Side-chain replacements in a minibinder against RcsB from Dyella

The target was RcsB from Dyella, a NarL-family response regulator of a bacterial two-component system. The site lay along a helix bearing a proline, several valines, a threonine and an arginine, and extended onto a neighbouring stretch where lysines gave way to a phenylalanine and an isoleucine. The binder was an 89-residue minibinder. All structures and binding effects described here were predicted by computation, and none was measured in the laboratory.

Target sequence: MDERRGNPGRNTSRAAQGSATDEDSVMIRVIVADDHPVVLVGVRTVLERQGDIKVVGEASNGRELIELLKRQPCDVIITDFSMPDEAPDGRTIIAQRHSDGLPLMTLLGTRYADIPVIVLTMLNNVGVLRAIRETGMKGLAYKKSFITDLPQAVRAVKRGDLYVSPGLRERFERRGRVPAVVGTEDLSPCEMEVLRLYGLGKLTVTQIAERLHRSVKTVSTQKRNGMKKLGIQHDSGIGEFMEKLGFR

Starting binder sequence: MTIEELEEEADRVAKIIMGAVETGEPITVEVINKIGKFDPEAVEKIKAIIRKSGGKPLSLEDELEVSKRLVNLYLDIRKEIDKLKAEQQ

Modelled complex:
């Protein structure tokens, strides 16, 4: 038997060797973040039935997750991609900026790089999935199949492997070069321009048409096509999507 | 139950769980009536929780309890499938 399993990588302290309980010495410790209490209960139920996995903490948004990580050791983080934070009570700028989306993923990948992260997502847009991967996340689990996928995802990332849910795997494989703007790989320049003006610039289709010297019909088509490519169902979601991707 | 029948029952339970997660729509007794061949007693306990609301939306506590029971039912079915597959070897 190879002794490397006793003290690989992350475990350099002598004191840590002597502090494990029987249960803790064999358990993968997981923190789960999701703004839906039903998902938190479901994930805990699935993982704790496994015998080798324990949920040691839960958070409802990125702010709570970051606070929890300061006080609760864990081996794996599972986090939802979209977790709106509705508590506007003067929190620090960093916590507010990293409440969800790619900004949160980037923070986890830089400040908590030694803890593998599984992103639990409803999104299937290939550009967004690649953008999440570029933040250093080790797992992409499809939220629609979390019951079947999460135990194996946790074990895989704990071993140092990458995990992608089977339903996402073929879409996740690279085609072409990395895009200049994260998450927009499939958008034409025209579609990107329209979505940016609509979602971030807060311009109407008519105002965009006037600004760009295009017909209202052309701009409407470009908006609709761009929304389809990004998997956005409603006009009201365009601004939120652009913000979650870190556009300003 | 055969492995195939168990797979079909597990699929029905998973669809109920995922439908609730995706839509936020309440789980009804009518939806729960579609399962129960594997563990009728567990299903009746779930129906009792749903019936307690009298047609009103479930409290958060009851919604979480129904979800937990459905996930456990799914996992119990998967365990039985794994057991039967191991016995075939």
């Amino acid at each position: 038997m190879d002794e490397r399993r006793g003290n690989p990588g992350r475990n350099t302290s002598r004191a840590a060797q002597g502090s494990a309980t029987d249960e803790d010495s064999v358990m993968i410790r997981v923190i789960v973040a999701d703004d839906h209490p039903v998902v938190l209960v479901g994930v805990r139920t699935v993982l704790e039935r496994q015998g080798d996995i324990k949920v040691v903490g839960e958070a409802s948004n990125g702010r709570e997750l970051i606070e929890l990580l300061k006080r609760q050791p864990c081996d794996v983080i599972i986090t939802d991609f979209s977790m709106p934070d509705e508590a506007p009570d003067g929190r620090t700028i960093i916590a507010q900026r990293h409440s969800d989306g790619l900004p949160l993923m980037t923070l986890l990948g830089t400040r908590y790089a030694d803890i593998p992260v599984i992103v639990l997502t409803m999104l299937n847009n290939v550009g967004v999935l690649r953008a999440i991967r570029e933040t250093g996340m080790k797992g992409l689990a499809y939220k629609k199949s979390f019951i079947t996928d999460l135990p194996q995802a946790v074990r895989a990332v704990k071993r140092g492997d990458l995990y992608v849910s089977p339903g996402l795997r073929e879409r996740f494989e690279r085609r072409g070069r990395v895009p200049a703007v994260v998450g927009t790989e499939d958008l034409s320049p025209c579609e990107m321009e329209v979505l940016r003006l609509y979602g971030l610039g807060k311009l109407t289709v008519t105002q965009i048409a006037e600004r760009l010297h295009r017909s209202v019909k052309t701009v409407s088509t470009q908006k609709r096509n761009g929304m389809k490519k990004l998997g956005i169902q409603h006009d009201s979601g365009i601004g939120e999507f652009m913000e979650k991707l870190g556009f300003r | 139950m055969t492995i195939e029948e168990l797979e079909e029952e597990a699929d029905r339970v998973a669809k109920i769980i995922m439908g609730a997660v995706e839509t936020g729509e309440p789980i009804t007794v009518e939806v729960i009536n579609k399962i129960g061949k594997f563990d009728p007693e567990a299903v009746e306990k779930i129906k009792a929780i749903i019936r307690k609301s009298g047609g009103k939306p479930l409290s958060l506590e009851d919604e979480l309890e129904v979800s937990k029971r459905l996930v456990n039912l799914y996992l119990d079915i998967r365990k039985e499938i794994d057991k039967l597959k191991a016995e075939q070897q």

The binder presented two helices to the site. Helix 1 met target V38, V39, M122, K144 and F146, while helix 4 ran from target P37 to R49 and also reached I147 and T148. Each variant was made from the best design so far, called the parent, and compared with it.

The first variant replaced L with E at position 60, in helix 4, where the leucine had rested against target P37. This yielded a far looser predicted binder, with no reliable placement on the target. A carboxylate was probably a poor substitute for a hydrocarbon against the nonpolar proline ring.

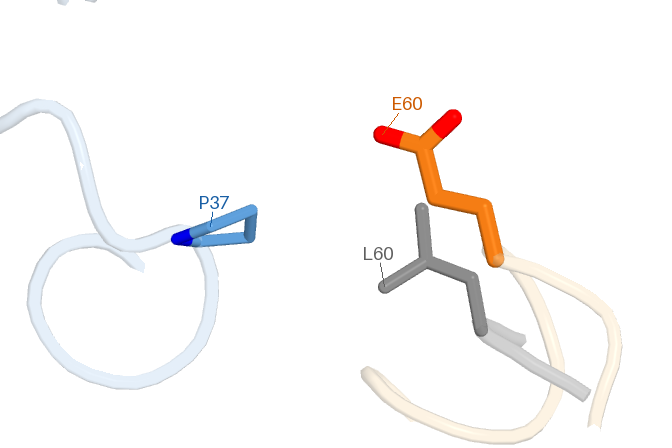
L to E at binder position 60 beside target P37, with the old side chain in gray, the new one in orange and target residues in blue. These views use one predicted model apiece and draw its polar contacts as dashes; the text goes by what most predictions agree on, which may be fewer bonds.

K to E at position 68, also in helix 4, changed a lysine that only grazed target V41 and T45. As a result, much predicted affinity was lost, and no dependable complex emerged. Such light contacts did not explain the loss, although the charge reversal may have mattered.

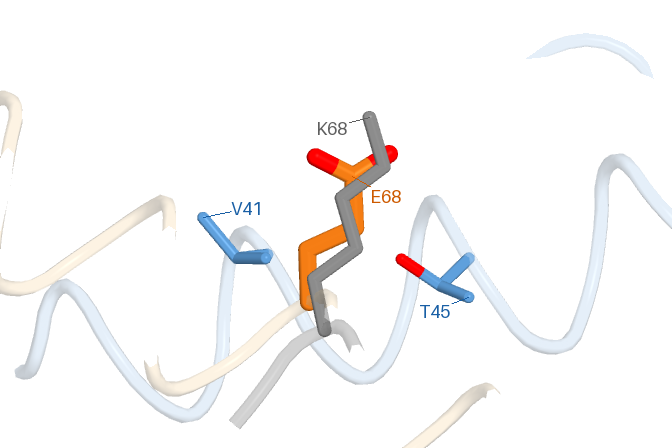
K to E at binder position 68, with target V41 and T45.

Further along helix 4, L to I at position 75 altered a residue lying against target R49 and I147. The model suggested that this hindered recognition. The isoleucine kept R49 but touched V46 in place of I147, so moving the branch toward the backbone may have cost the reach needed to span both parts of the site.

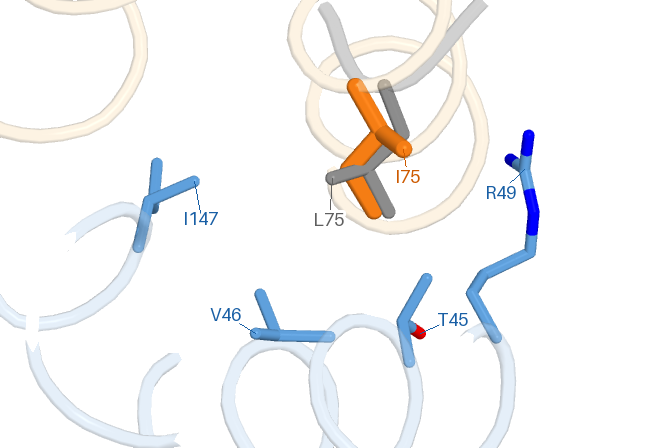
L to I at binder position 75, with target T45, V46, R49 and I147.

In helix 1, V to A at position 21 was combined with E to R at position 22. The valine had touched target V38 and V39, while the glutamate had met M122 and formed a salt bridge with K144. With both replacements, the binder likely ranked far below the parent, and its position became uncertain. Lost nonpolar surface or a positive charge facing K144 could each have contributed.

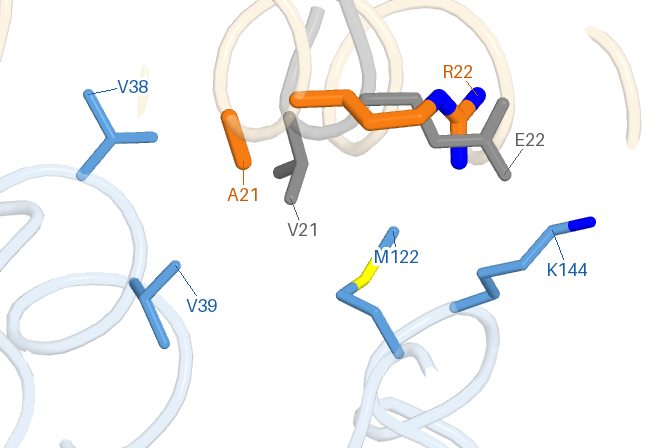
V to A at binder position 21 and E to R at 22, with target V38, V39, M122 and K144.

Another variant paired V to I at position 71 with L to Q at position 75. The valine had sat against target T45, and the leucine against R49 and I147. The pair yielded a much looser binder in the calculation, without a trustworthy bound arrangement. A polar amide may have suited I147 poorly, but its effect could not be separated from that of the added bulk at 71.

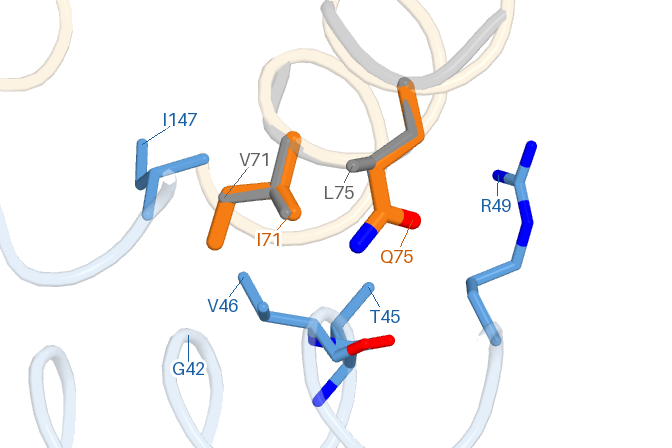
V to I at binder position 71 and L to Q at 75, laid onto the parent's pose, with target G42, T45, V46, R49 and I147.

V to I at position 21 added one carbon to the side chain facing target V38 and V39. Predicted affinity was gained, and this variant became the parent. The isoleucine contacted V39 and F146, probably helping because it linked nonpolar groups from two separate stretches of the target chain.

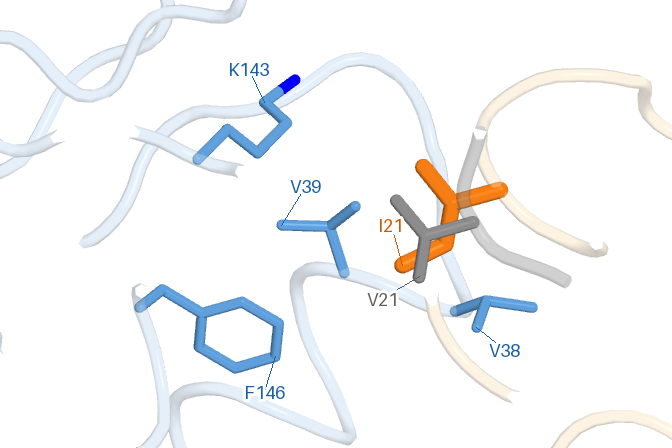
V to I at binder position 21, with target V38, V39, K143 and F146.

S to M at position 67 replaced a helix 4 serine that scarcely reached target V38. The model suggested that this enhanced recognition, and it was carried forward together with I21. The methionine settled against V38, and binder I21 picked up a contact with target K143. A long, flexible, nonpolar chain presumably covered valine surface that the small hydroxyl-bearing side chain had left open.

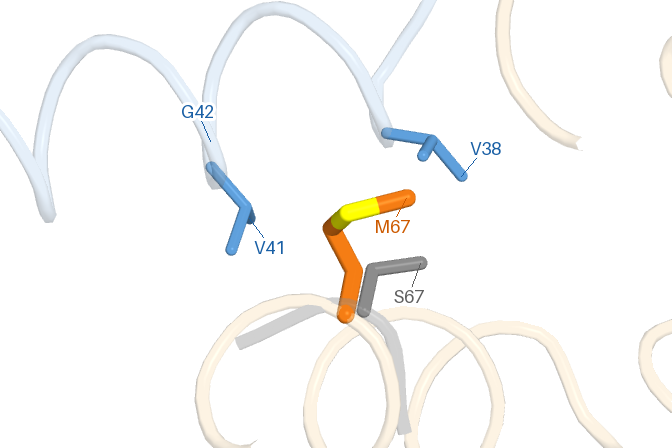
S to M at binder position 67, with target V38, V41 and G42.

E to I at position 22 removed a glutamate that, in this parent, leaned on target M122 and K144. With isoleucine, the binder likely ranked alongside the parent, which was retained. Both contacts persisted, suggesting that packing could serve here without a negative charge.

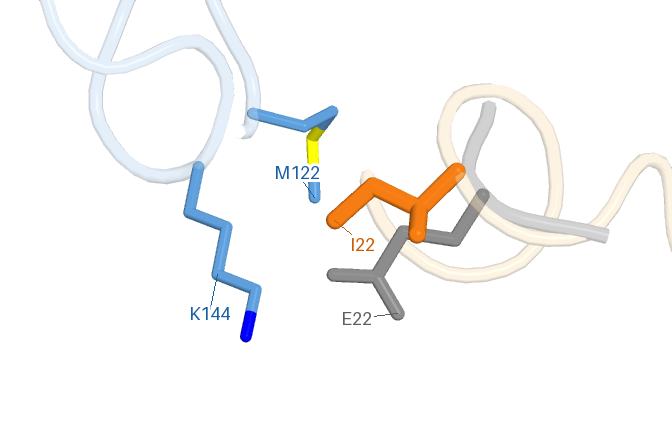
E to I at binder position 22, with target M122 and K144.

L to F at position 64 enlarged a helix 4 residue nestled among target P37, V38 and V41. The replacement yielded a far looser modelled binder. The ring touched the same residues, but binder L60 lost target P37 and binder I21 lost target K143. The larger, stiffer side chain may have kept its own contacts by pushing other parts of the binder away.

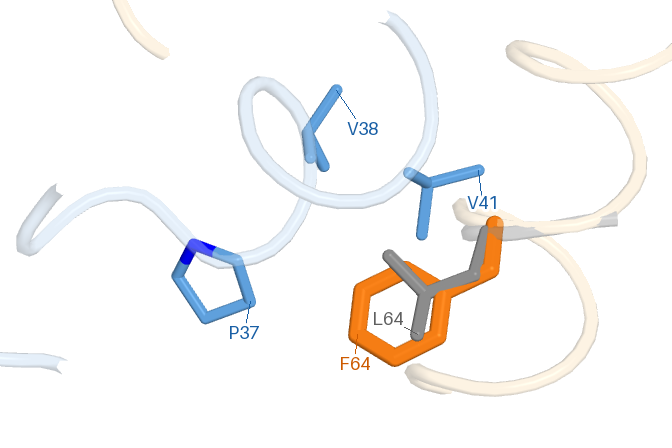
L to F at binder position 64, with target P37, V38 and V41.

K to N at position 68 put a short, neutral amide where the lysine brushed target V41 and T45. Computed affinity fell sharply, and the binder could not be placed with confidence. Since glutamate had fared similarly, an added negative charge could not be the whole explanation. Lysine's length, positive charge or preference for helices may have mattered, but the contacts did not say which.

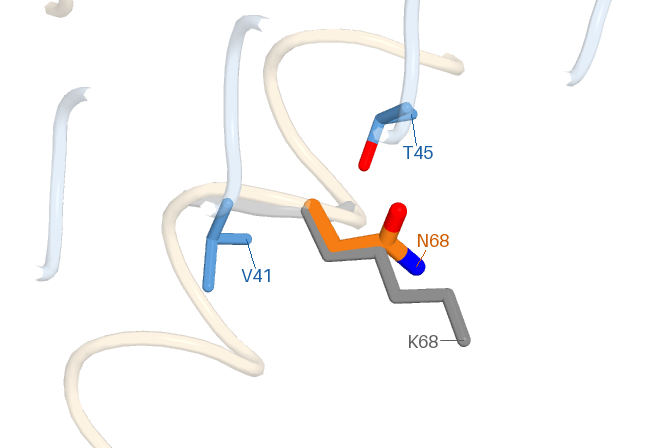
K to N at binder position 68, laid onto the parent's pose, with target V41 and T45.

L to I at position 64 was then joined with V to Y at position 71. The leucine had covered target P37, V38 and V41, and the valine T45. The model suggested that the pair greatly hindered recognition, leaving no credible binding geometry. Altered branching at 64 or crowding by the ring at 71 might have been responsible.

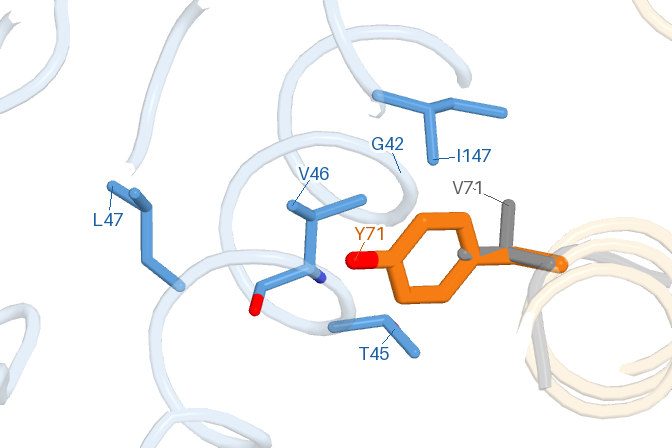
V to Y at binder position 71, laid onto the parent's pose, with target G42, T45, V46, L47 and I147.

V to S at position 71 and D to N at position 76 changed the valine on target T45 and the aspartate that formed a salt bridge with target R49. With these replacements, the binder likely ranked far below the parent. It adopted a different pose, in which S71 lay against target P37 and V38 and N76 had no consistent partner. Removing a nonpolar contact and a charge pair together may have freed helix 4 from its register.

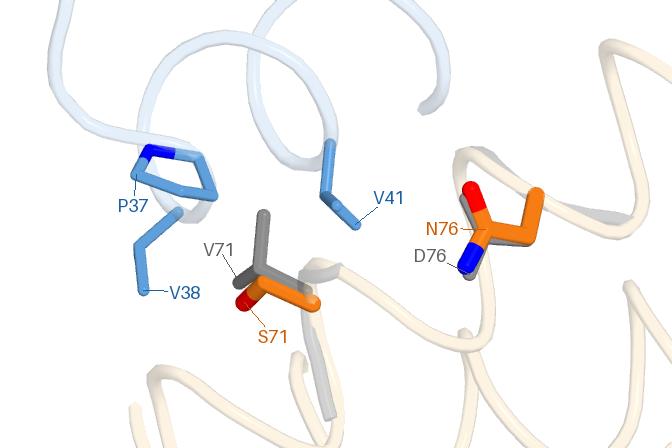
V to S at binder position 71 and D to N at 76, with the parent laid onto the new pose beside target P37, V38 and V41.

M to Y at position 18, in helix 1, came with N to E at position 72, in helix 4. The methionine had touched target K144 and F146, and the asparagine had hydrogen-bonded to target R49. Together they yielded a tighter predicted binder, which became the parent. Y18 lay along target K144, S145, F146 and I147 and hydrogen-bonded to the backbone of the last two, whereas E72 only skimmed T45 and R49. The contacts pointed toward the tyrosine, which offered both a broad ring and a hydroxyl, but attraction between E72 and R49 could also have helped, and neither replacement was tested alone.

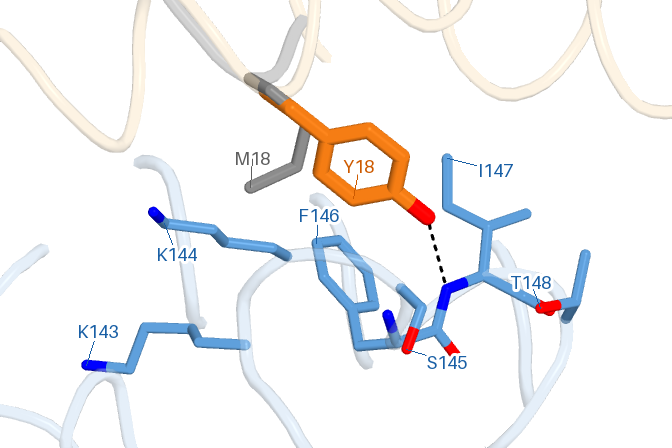
M to Y at binder position 18, with target K143, K144, S145, F146, I147 and T148.

L to S at position 64 shortened the side chain spanning target P37, V38 and V41. As a result, predicted affinity was lost. Serine retained only V41 and probably left the patch underfilled. Taken with the phenylalanine variant, this implied a preference for leucine's intermediate size.

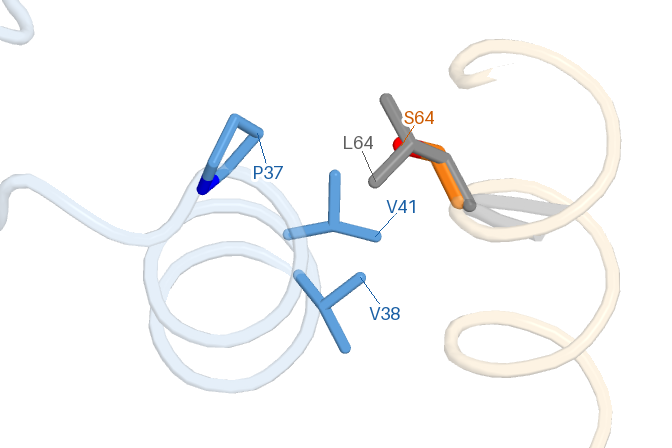
L to S at binder position 64, with target P37, V38 and V41.

Y to F at position 18 was paired with L to F at position 75. The tyrosine had lain along target K144 to I147 with its backbone hydrogen bonds, and the leucine had bridged R49 and I147. The model suggested that the pair strongly hindered recognition. F18 kept K144, F146 and I147 but lost S145 and the hydrogen bonds, F75 added target V46, and binder M67 lost a contact it had with target V41. The missing hydroxyl and the extra bulk at 75 were both plausible causes.

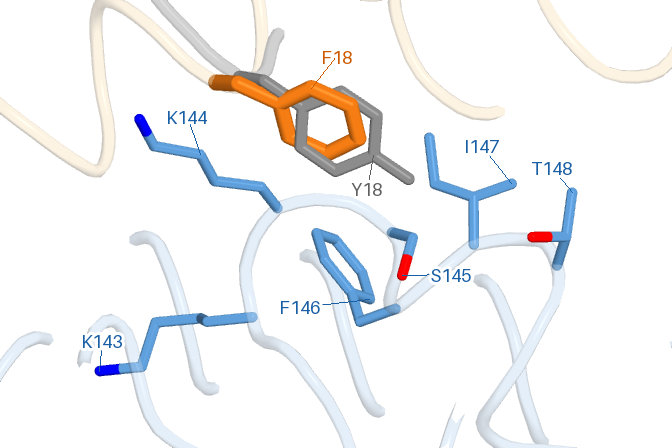
Y to F at binder position 18, with target K143, K144, S145, F146, I147 and T148.

L to W at position 75 placed an indole where leucine met target R49 and I147. With it, the binder likely ranked far below the parent. Tryptophan touched R49 and Q50 and gave up I147. Binder V71 and Y74 gained target V46 and T148, respectively, but binder Y18 lost its hydrogen bond to the F146 backbone, and binder K79 came near the like-charged R49. Accommodating the ring apparently disturbed the interface as far away as helix 1.

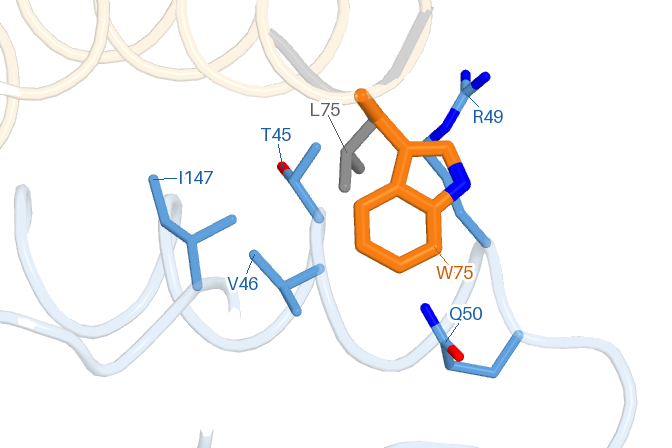
L to W at binder position 75, with target T45, V46, R49, Q50 and I147.

E to R at position 72 reversed the charge of a residue in glancing contact with target T45 and R49. This yielded a much looser predicted binder. Arginine touched the same residues just as lightly, so packing did not account for the result. Repulsion from R49, which needed no direct contact, was a reasonable inference.

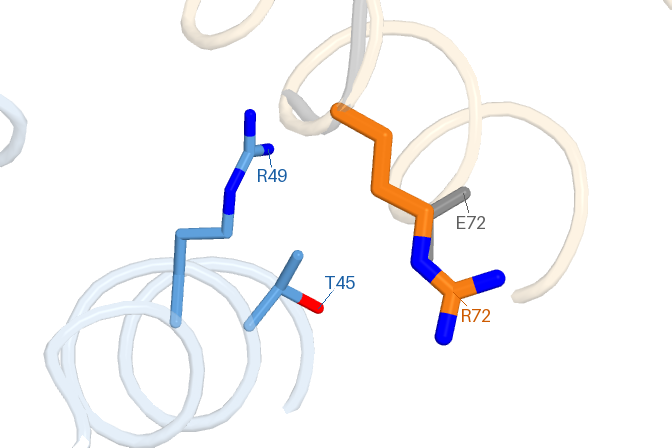
E to R at binder position 72, with target T45 and R49.

The best design overall carried M to Y at position 18, V to I at position 21, S to M at position 67 and N to E at position 72. It was predicted to bind far better than the starting design, and its interface was modelled with confidence.

Final binder sequence: MTIEELEEEADRVAKIIYGAIETGEPITVEVINKIGKFDPEAVEKIKAIIRKSGGKPLSLEDELEVMKRLVELYLDIRKEIDKLKAEQQ

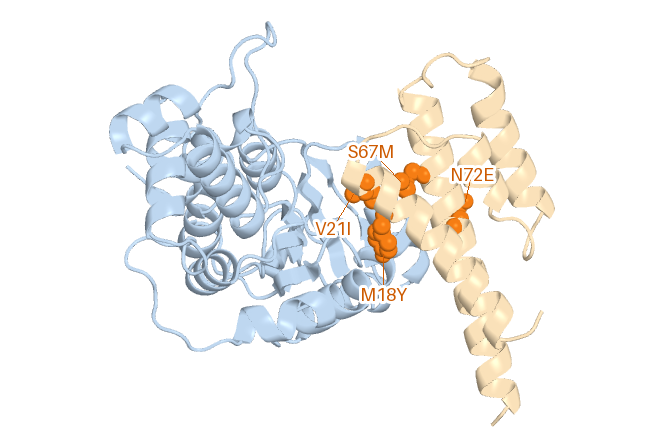
The whole final complex, with the target in pale blue, the binder in pale orange and the side chains that differ from the start as orange spheres.

The predictions favored a binder that covered the target helix with closely fitted nonpolar side chains: leucine at 60 on P37, leucine at 64 among P37, V38 and V41, methionine at 67 on V38 and V41, and leucine at 75 between R49 and I147. Valine at 71 on T45 belonged to this row, though it was only ever replaced in pairs. On helix 1 they favored isoleucine at 21, between target V39 and F146, and tyrosine at 18, hydrogen-bonded to the backbone of F146 and I147, with binder I17 and Y74 also covering I147. Position 22 accepted glutamate or isoleucine. Near target R49, the preferred design was acidic, with a salt bridge from D76 and with E72 close by.

The predictions disfavored arginine at 72, glutamate at 60, glutamate or asparagine in place of lysine at 68, phenylalanine or serine at 64, and isoleucine or tryptophan at 75. In these models, extra nonpolar bulk helped at 21 and 67, whereas the leucines at 64 and 75 were best left as they were.